Scientist: What surface does the binder cover? The target is the SCP2 sterol-binding domain-containing protein from Chloroflexota, and the binder is an 87-residue minibinder. Here are the sequences.
Target: MPEFTSAAQALEALPALADPEKLAGLEASVLFDLSGEGGGQWTATIANSQLSIAEEAIAAPTMTLKMTAADFVAMVNGDLNAMAAFMQGRLKVEGDMSVAVRLQSLFG
Starting binder: DEEEILERLREEMGEPFEELERRLPREVEDEEELEEALDAIFEAYRERAEEEIENEELREEFREFLDEREEEMREFFRELFRELLRR

The two are predicted to dock like this:
């Protein structure tokens, strides 16, 4: 069970953690707009049952995820539930919600 | 202290949605039942805020907090339910 200590570490691991079966048929770009210490912008591109990640922003992602880097790390480590984070105002999703649903399984 | 009450309400709101997520899809028969369950959660917290917070500005702050999140949460649950039923 991986435990990440930074947002960059978690996002760089994401392509290896992505189950191709869960990505099948999905074509999307996801901007991770993380604030606070350790934050920054990363773009995940999903196509051909694969996910790639780059530390960069794009102008028109399919979906944007906004939260603090610390909360993101807690979420991917299983210490913060995504539903709870959303309702508590710690996580904001903009754009195509169906992409958010498909991504939920990648982080636990 | 009413600001402390507001803070507690925000922190507690995740739990009923986590519980609903765990019940899907087995304990929810269709999208109508899903929407009713979501209605019940949002109604309960709106009622709690009216009962527990007397300060009008803080009540409005909490109502706005809910209004900003309700449609997105409903959309998320609809998409999740449909995805689980495809199995």
């Amino acid at each position: 069970m991986p435990e990440f200590t930074s947002a960059a570490q978690a996002l760089e691991a994401l392509p290896a953690l992505a189950d191709p079966e869960k990505l099948a048929g999905l074509e999307a770009s996801v901007l991770f707009d993380l604030s606070g210490e350790g934050g920054g912008q990363w773009t995940a591109t999903i196509a051909n049952s694969q996910l790639s990640i780059a530390e960069e922003a794009i102008a028109a992602p399919t979906m944007t995820l906004k939260m603090t880097a610390a909360d993101f790390v807690a979420m991917v480590n299983g210490d913060l539930n995504a539903m709870a984070a959303f309702m508590q105002g710690r996580l904001k999703v903009e754009g195509d919600m169906s992409v958010a649903v498909r991504l939920q399984s990648l982080f636990g | 202290d009413e600001e402390e009450i507001l803070e507690r309400l925000r922190e507690e709101m995740g739990e009923p949605f986590e519980e609903l997520e765990r019940r899907l899809p087995r304990e929810v028969e269709d999208e109508e039942e899903l929407e009713e369950a979501l209605d019940a959660i949002f109604e309960a917290y709106r009622e709690r805020a009216e009962e527990e917070i007397e300060n009008e500005e803080l009540r409005e702050e909490f109502r706005e907090f809910l209004d900003e999140r309700e449609e997105e949460m409903r959309e998320f649950f609809r998409e999740l339910f449909r995805e689980l039923l495809r199995r």

Colleague: It covers two target helices and the loop and strand between them. The first helix offers M83, F86 and M87, a greasy patch. The second offers M97, S98, V101, R102 and Q104, which is more mixed. The binder uses helices 1 and 3: its M13, F17 and F65 sit over M87, its M73 and F76 reach M83, and its E21 hydrogen-bonds to Q104. Every structure and every verdict on binding here is computed, with no experiment behind it.

Scientist: The first candidate combines P16A in helix 1 with M73L and E79A in helix 3. How does it compare with the starting design?

Colleague: It is a better predicted binder, so all three substitutions go into the current lead. Residue 16 has no steady target contact before or after. L73 keeps M83 and F86 but gives up M87, while A79 keeps S98 and gives up V101. The contacts thin out, so they don't explain the gain. Proline fits poorly inside a helix, so P16A may help the binder's own fold, but this candidate can't divide the credit.

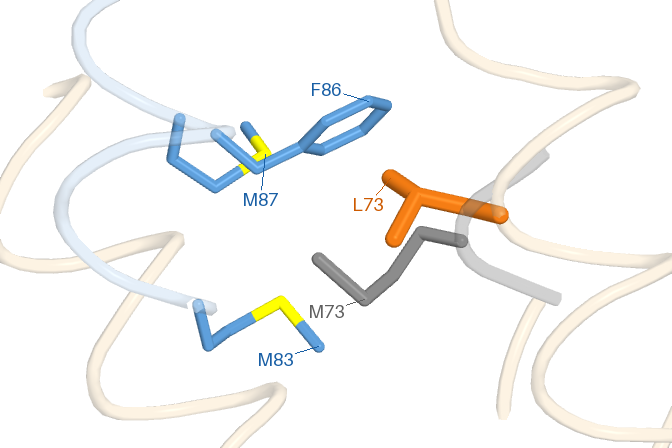
Close-up of M73L beside target residues M83, F86 and M87, with the old side chain gray, the new one orange and the target blue. Only one of the repeated predictions is pictured each time, with dashes for its possible hydrogen bonds; the description keeps to bonds found in a majority of the models.

Scientist: Take R69W in helix 3. What does a large aromatic do there?

Colleague: It scores far below the current lead and is dropped. R69 lies against the target's F86 and hydrogen-bonds to its backbone. W69 keeps both and adds G89, yet elsewhere M13 loses M87, F17 loses M83 and E21 loses its hydrogen bond to Q104. The bulky ring may disturb how the rest of the binder settles.

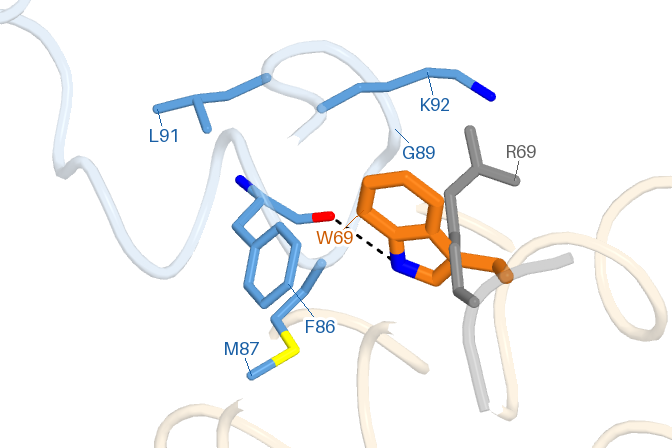
Close-up of R69W with target residues F86, M87, G89, L91 and K92.

Scientist: And L73M, which puts the original methionine back on its own?

Colleague: A poorer predicted binder than the current lead, so L73 stays. M73 regains M87 and keeps M83 and F86, though the binder's E18 loses M83. An extra contact doesn't bring a better score. This is the isolated test the first candidate lacked, and it favors leucine here, perhaps because its shape is more compact.

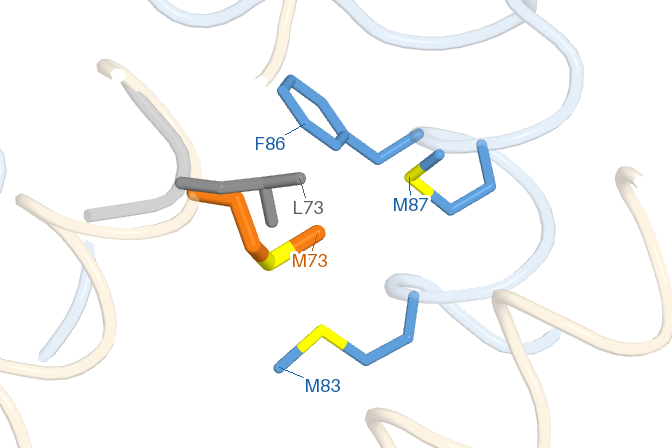
Close-up of L73M with target residues M83, F86 and M87.

Scientist: Now three substitutions along helix 3: E75F, F76Y and L80I.

Colleague: Together they score far below the current lead, and none is kept. The contacts would suggest otherwise: F75 keeps M97 and adds S98, Y76 keeps M83 and V101 while gaining M97 and a hydrogen bond to Q104, and I80 still meets V101. Nothing in that list explains the drop, and the three can't be separated.

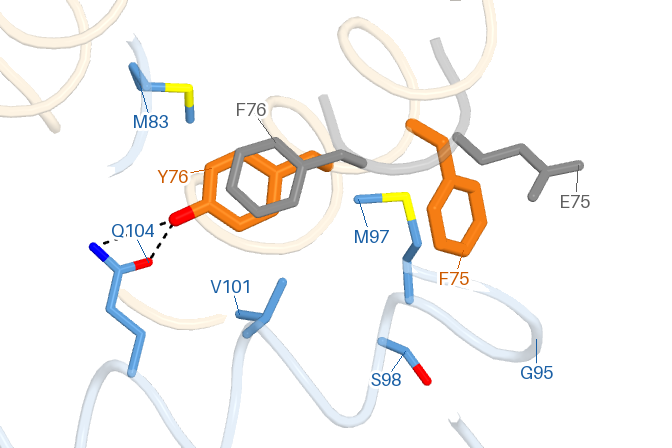
Close-up of F76Y and E75F with target residues M83, G95, M97, S98, V101 and Q104.

Scientist: What if F76Y comes instead with M13H in helix 1 and F65I in helix 3?

Colleague: Again a far poorer predicted binder, and the current lead stands. H13 still meets M87, and Y76 makes the same new hydrogen bond to Q104. The visible loss is at 65, where phenylalanine covers M87, Q88 and G89 but isoleucine only grazes M87. The smaller side chain probably leaves that patch exposed, though the blame can't be assigned to one substitution.

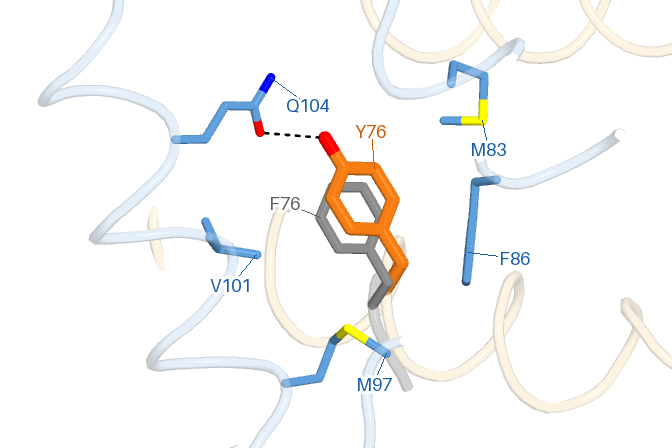
Close-up of F76Y with target residues M83, F86, M97, V101 and Q104.

Scientist: R10L, in helix 1, trades a charge for a greasy side chain. Does that pay?

Colleague: It scores level with the current lead, so R10 is retained. Arginine only brushes M87 and Q88, whereas L10 sits firmly against both. Meanwhile E18 and L73 each lose M83, E18 gains a hydrogen bond to N81, and R69 gains M87. The gains and losses may simply offset each other.

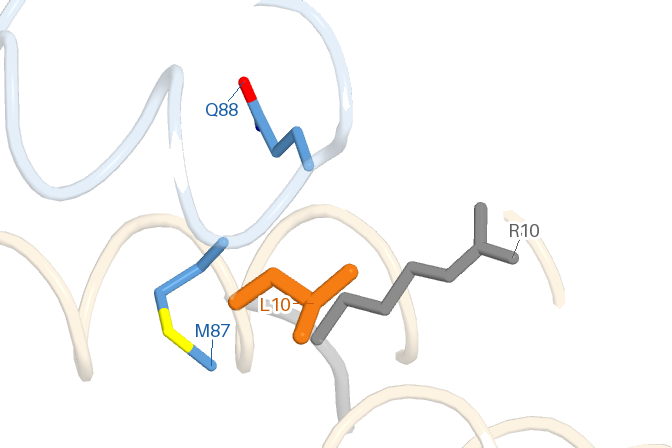
Close-up of R10L with target residues M87 and Q88.

Scientist: Back to 69 with a smaller greasy residue: R69L.

Colleague: It is a poorer predicted binder, so arginine remains. L69 touches F86 and M87 but has no hydrogen bond to the F86 backbone, and E21 loses its bond to Q104. Leucine's side chain can't hydrogen-bond, which may be part of the cost.

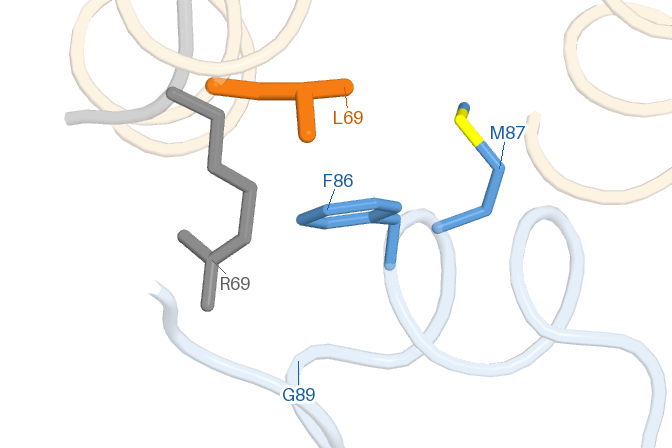
Close-up of R69L with target residues F86, M87 and G89.

Scientist: R86L sits near the end of helix 3. Is there anything to win there?

Colleague: No change to speak of, and R86 stays. The arginine lies close to the target's R102, and like charges repel. L86 removes that clash but makes no steady contact of its own. The repulsion was probably too weak at this edge to matter much.

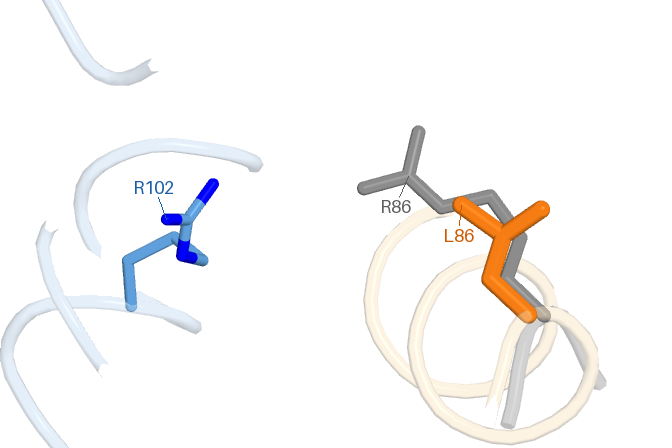
Close-up of R86L with target residue R102.

Scientist: Position 73 again, this time L73F?

Colleague: This one falls far below the current lead, so L73 holds. F73 keeps F86 and picks up M87 but loses M83, and R69 no longer rests on F86. The larger ring is probably too big for the space leucine fills.

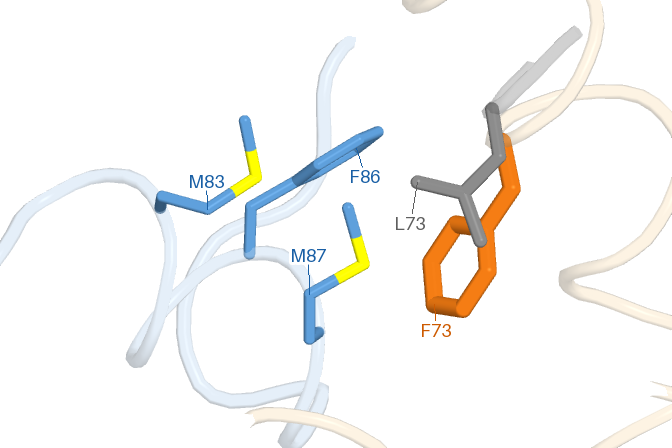
Close-up of L73F with target residues M83, F86 and M87.

Scientist: And R69F?

Colleague: A far poorer predicted binder, also set aside. F69 still covers F86 but loses the hydrogen bond to its backbone. E18 gains one to N81 and E72 gains F86, without rescuing the score. Tryptophan kept that backbone bond and did just as badly, so the bond alone isn't what makes arginine suit this spot.

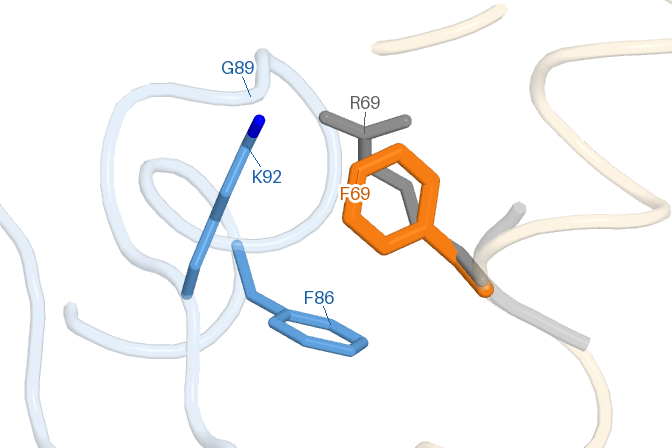
Close-up of R69F with target residues F86, G89 and K92.

Scientist: Would L66W, in helix 3, reach the target better?

Colleague: It scores below the current lead and isn't adopted. L66 just skims M87, and W66 has no steady contact at all. R10 gains Q88 and E83 gains R102, so the contacts don't account for the result. The much larger side chain may strain the binder itself.

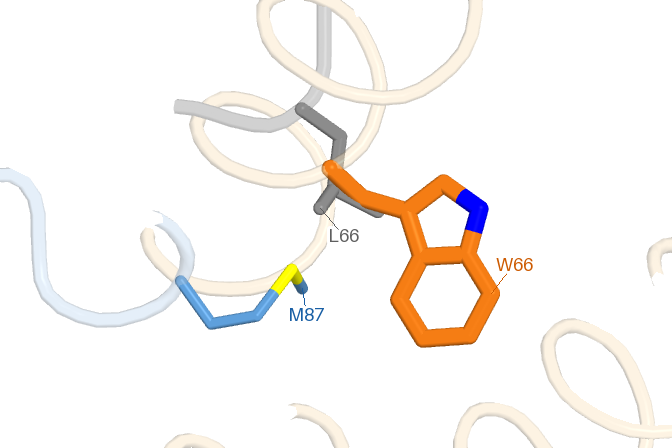
Close-up of L66W with target residue M87.

Scientist: E11L in helix 1 removes an acid. What follows?

Colleague: A better predicted binder, and L11 joins the current lead. E11 has no steady contact, and L11 only grazes Q88. The clearer change is at a distance, where the binder's E83 forms a salt bridge with the target's R102. Opposite charges attract, so that may contribute, but the local contacts explain little.

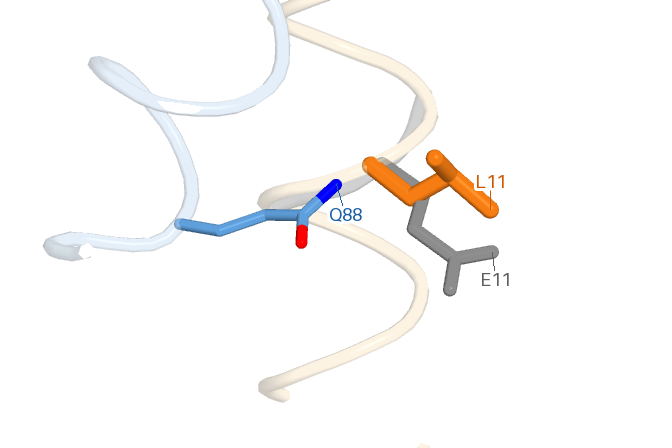
Close-up of E11L with target residue Q88.

Scientist: Then R10Q, which keeps position 10 polar but drops the charge?

Colleague: It is far poorer than the current lead, so R10 stays. Q10 rests on Q88, and R69 regains its hydrogen bond to the F86 backbone, but E75 loses M97. Losing the charge is not a sufficient reason, since leucine scored level here in an earlier lead. The contacts leave the size of this drop unexplained.

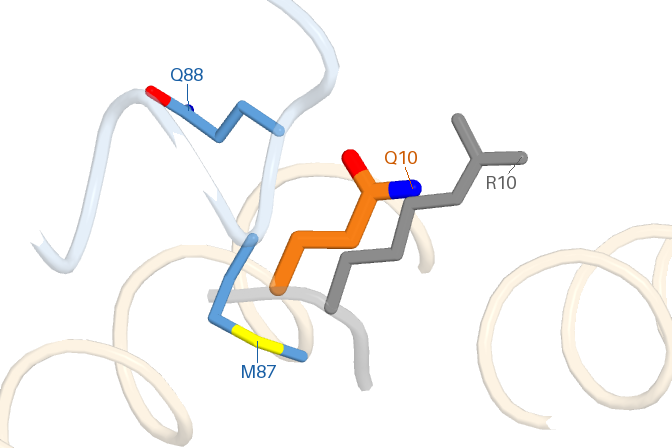
Close-up of R10Q with target residues M87 and Q88.

Scientist: E2D is a mild substitution near the start of helix 1. Does it register?

Colleague: Hardly: it scores about the same, and E2 is kept. Neither side chain has a steady target contact, though L11 settles more firmly on Q88. The charge is unchanged and the site is away from the interface, which fits a flat result.

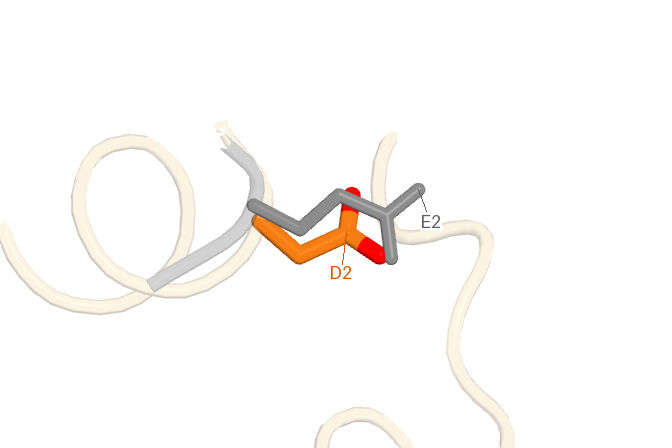
Close-up of E2D, with no target residue near enough to be drawn.

Scientist: What about E72Q in helix 3?

Colleague: It scores above the current lead, and Q72 is carried forward. E72 has only loose contact with F86, V93 and M97. Q72 rests on F86 and M97 and hydrogen-bonds to the V93 backbone. A neutral amide can make that bond without placing a charge beside greasy side chains, which probably suits this spot.

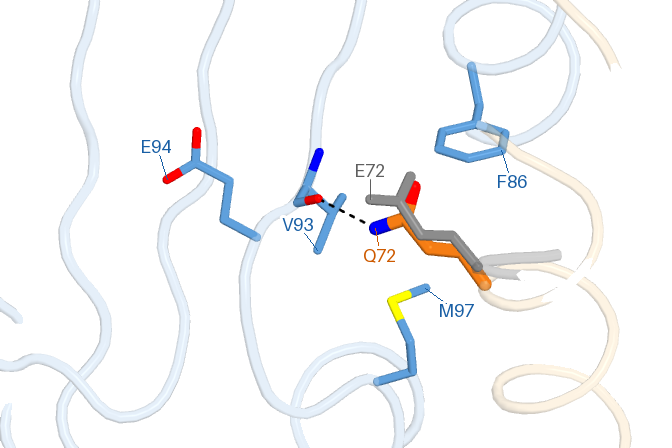
Close-up of E72Q with target residues F86, V93, E94 and M97.

Scientist: And G14N, where helix 1 has no side chain at all?

Colleague: A far poorer predicted binder, so G14 remains. N14 gains a hydrogen bond to the A84 backbone and touches A84 and M87. In exchange, F65 loses Q88 and G89, and Q72 loses M97. The added bulk probably crowds a close approach.

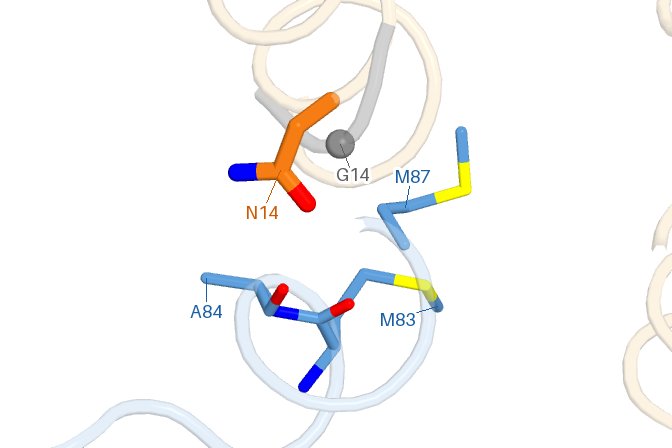
Close-up of G14N with target residues M83, A84 and M87.

Scientist: So which design stands at the end?

Colleague: The one carrying P16A, M73L, E79A, E11L and E72Q, which scores far above the starting design.
Final binder: DEEEILERLRLEMGEAFEELERRLPREVEDEEELEEALDAIFEAYRERAEEEIENEELREEFREFLDEREEQLREFFRALFRELLRR

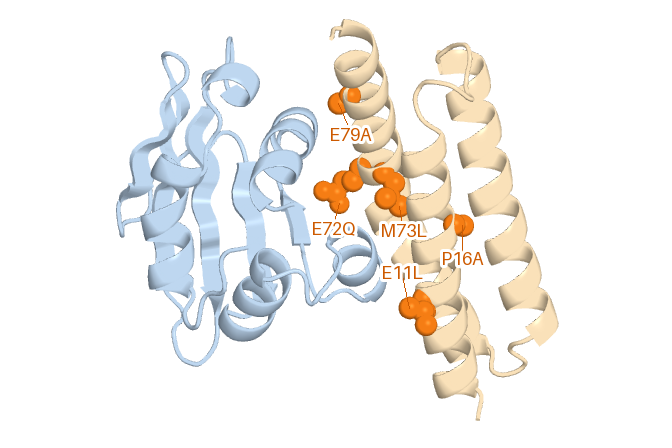
The whole final complex, with the target pale blue, the binder pale orange and the side chains that differ from the start as orange spheres.

Scientist: What does this target want from a binder?

Colleague: The predictions favor greasy side chains over M83, F86 and M87: M13, F17 and F65 in place, with leucine at 73, where methionine and phenylalanine both score lower. Position 69 wants arginine against F86, since leucine, phenylalanine and tryptophan all lose ground. Position 72 favors neutral, polar glutamine, which bonds to the V93 backbone between F86 and M97. Over M97 and V101, keep F76 and L80; their replacements were only tried in poor combinations, so that advice is tentative. Keep glycine at 14, where asparagine costs a lot. At 10, keep arginine or perhaps leucine, but avoid glutamine. Leucine at 11 helps for reasons the contacts don't settle, and the separate shares of P16A and E79A remain unknown. Above all, don't choose a substitution just because it adds a contact: several here do, and still score lower.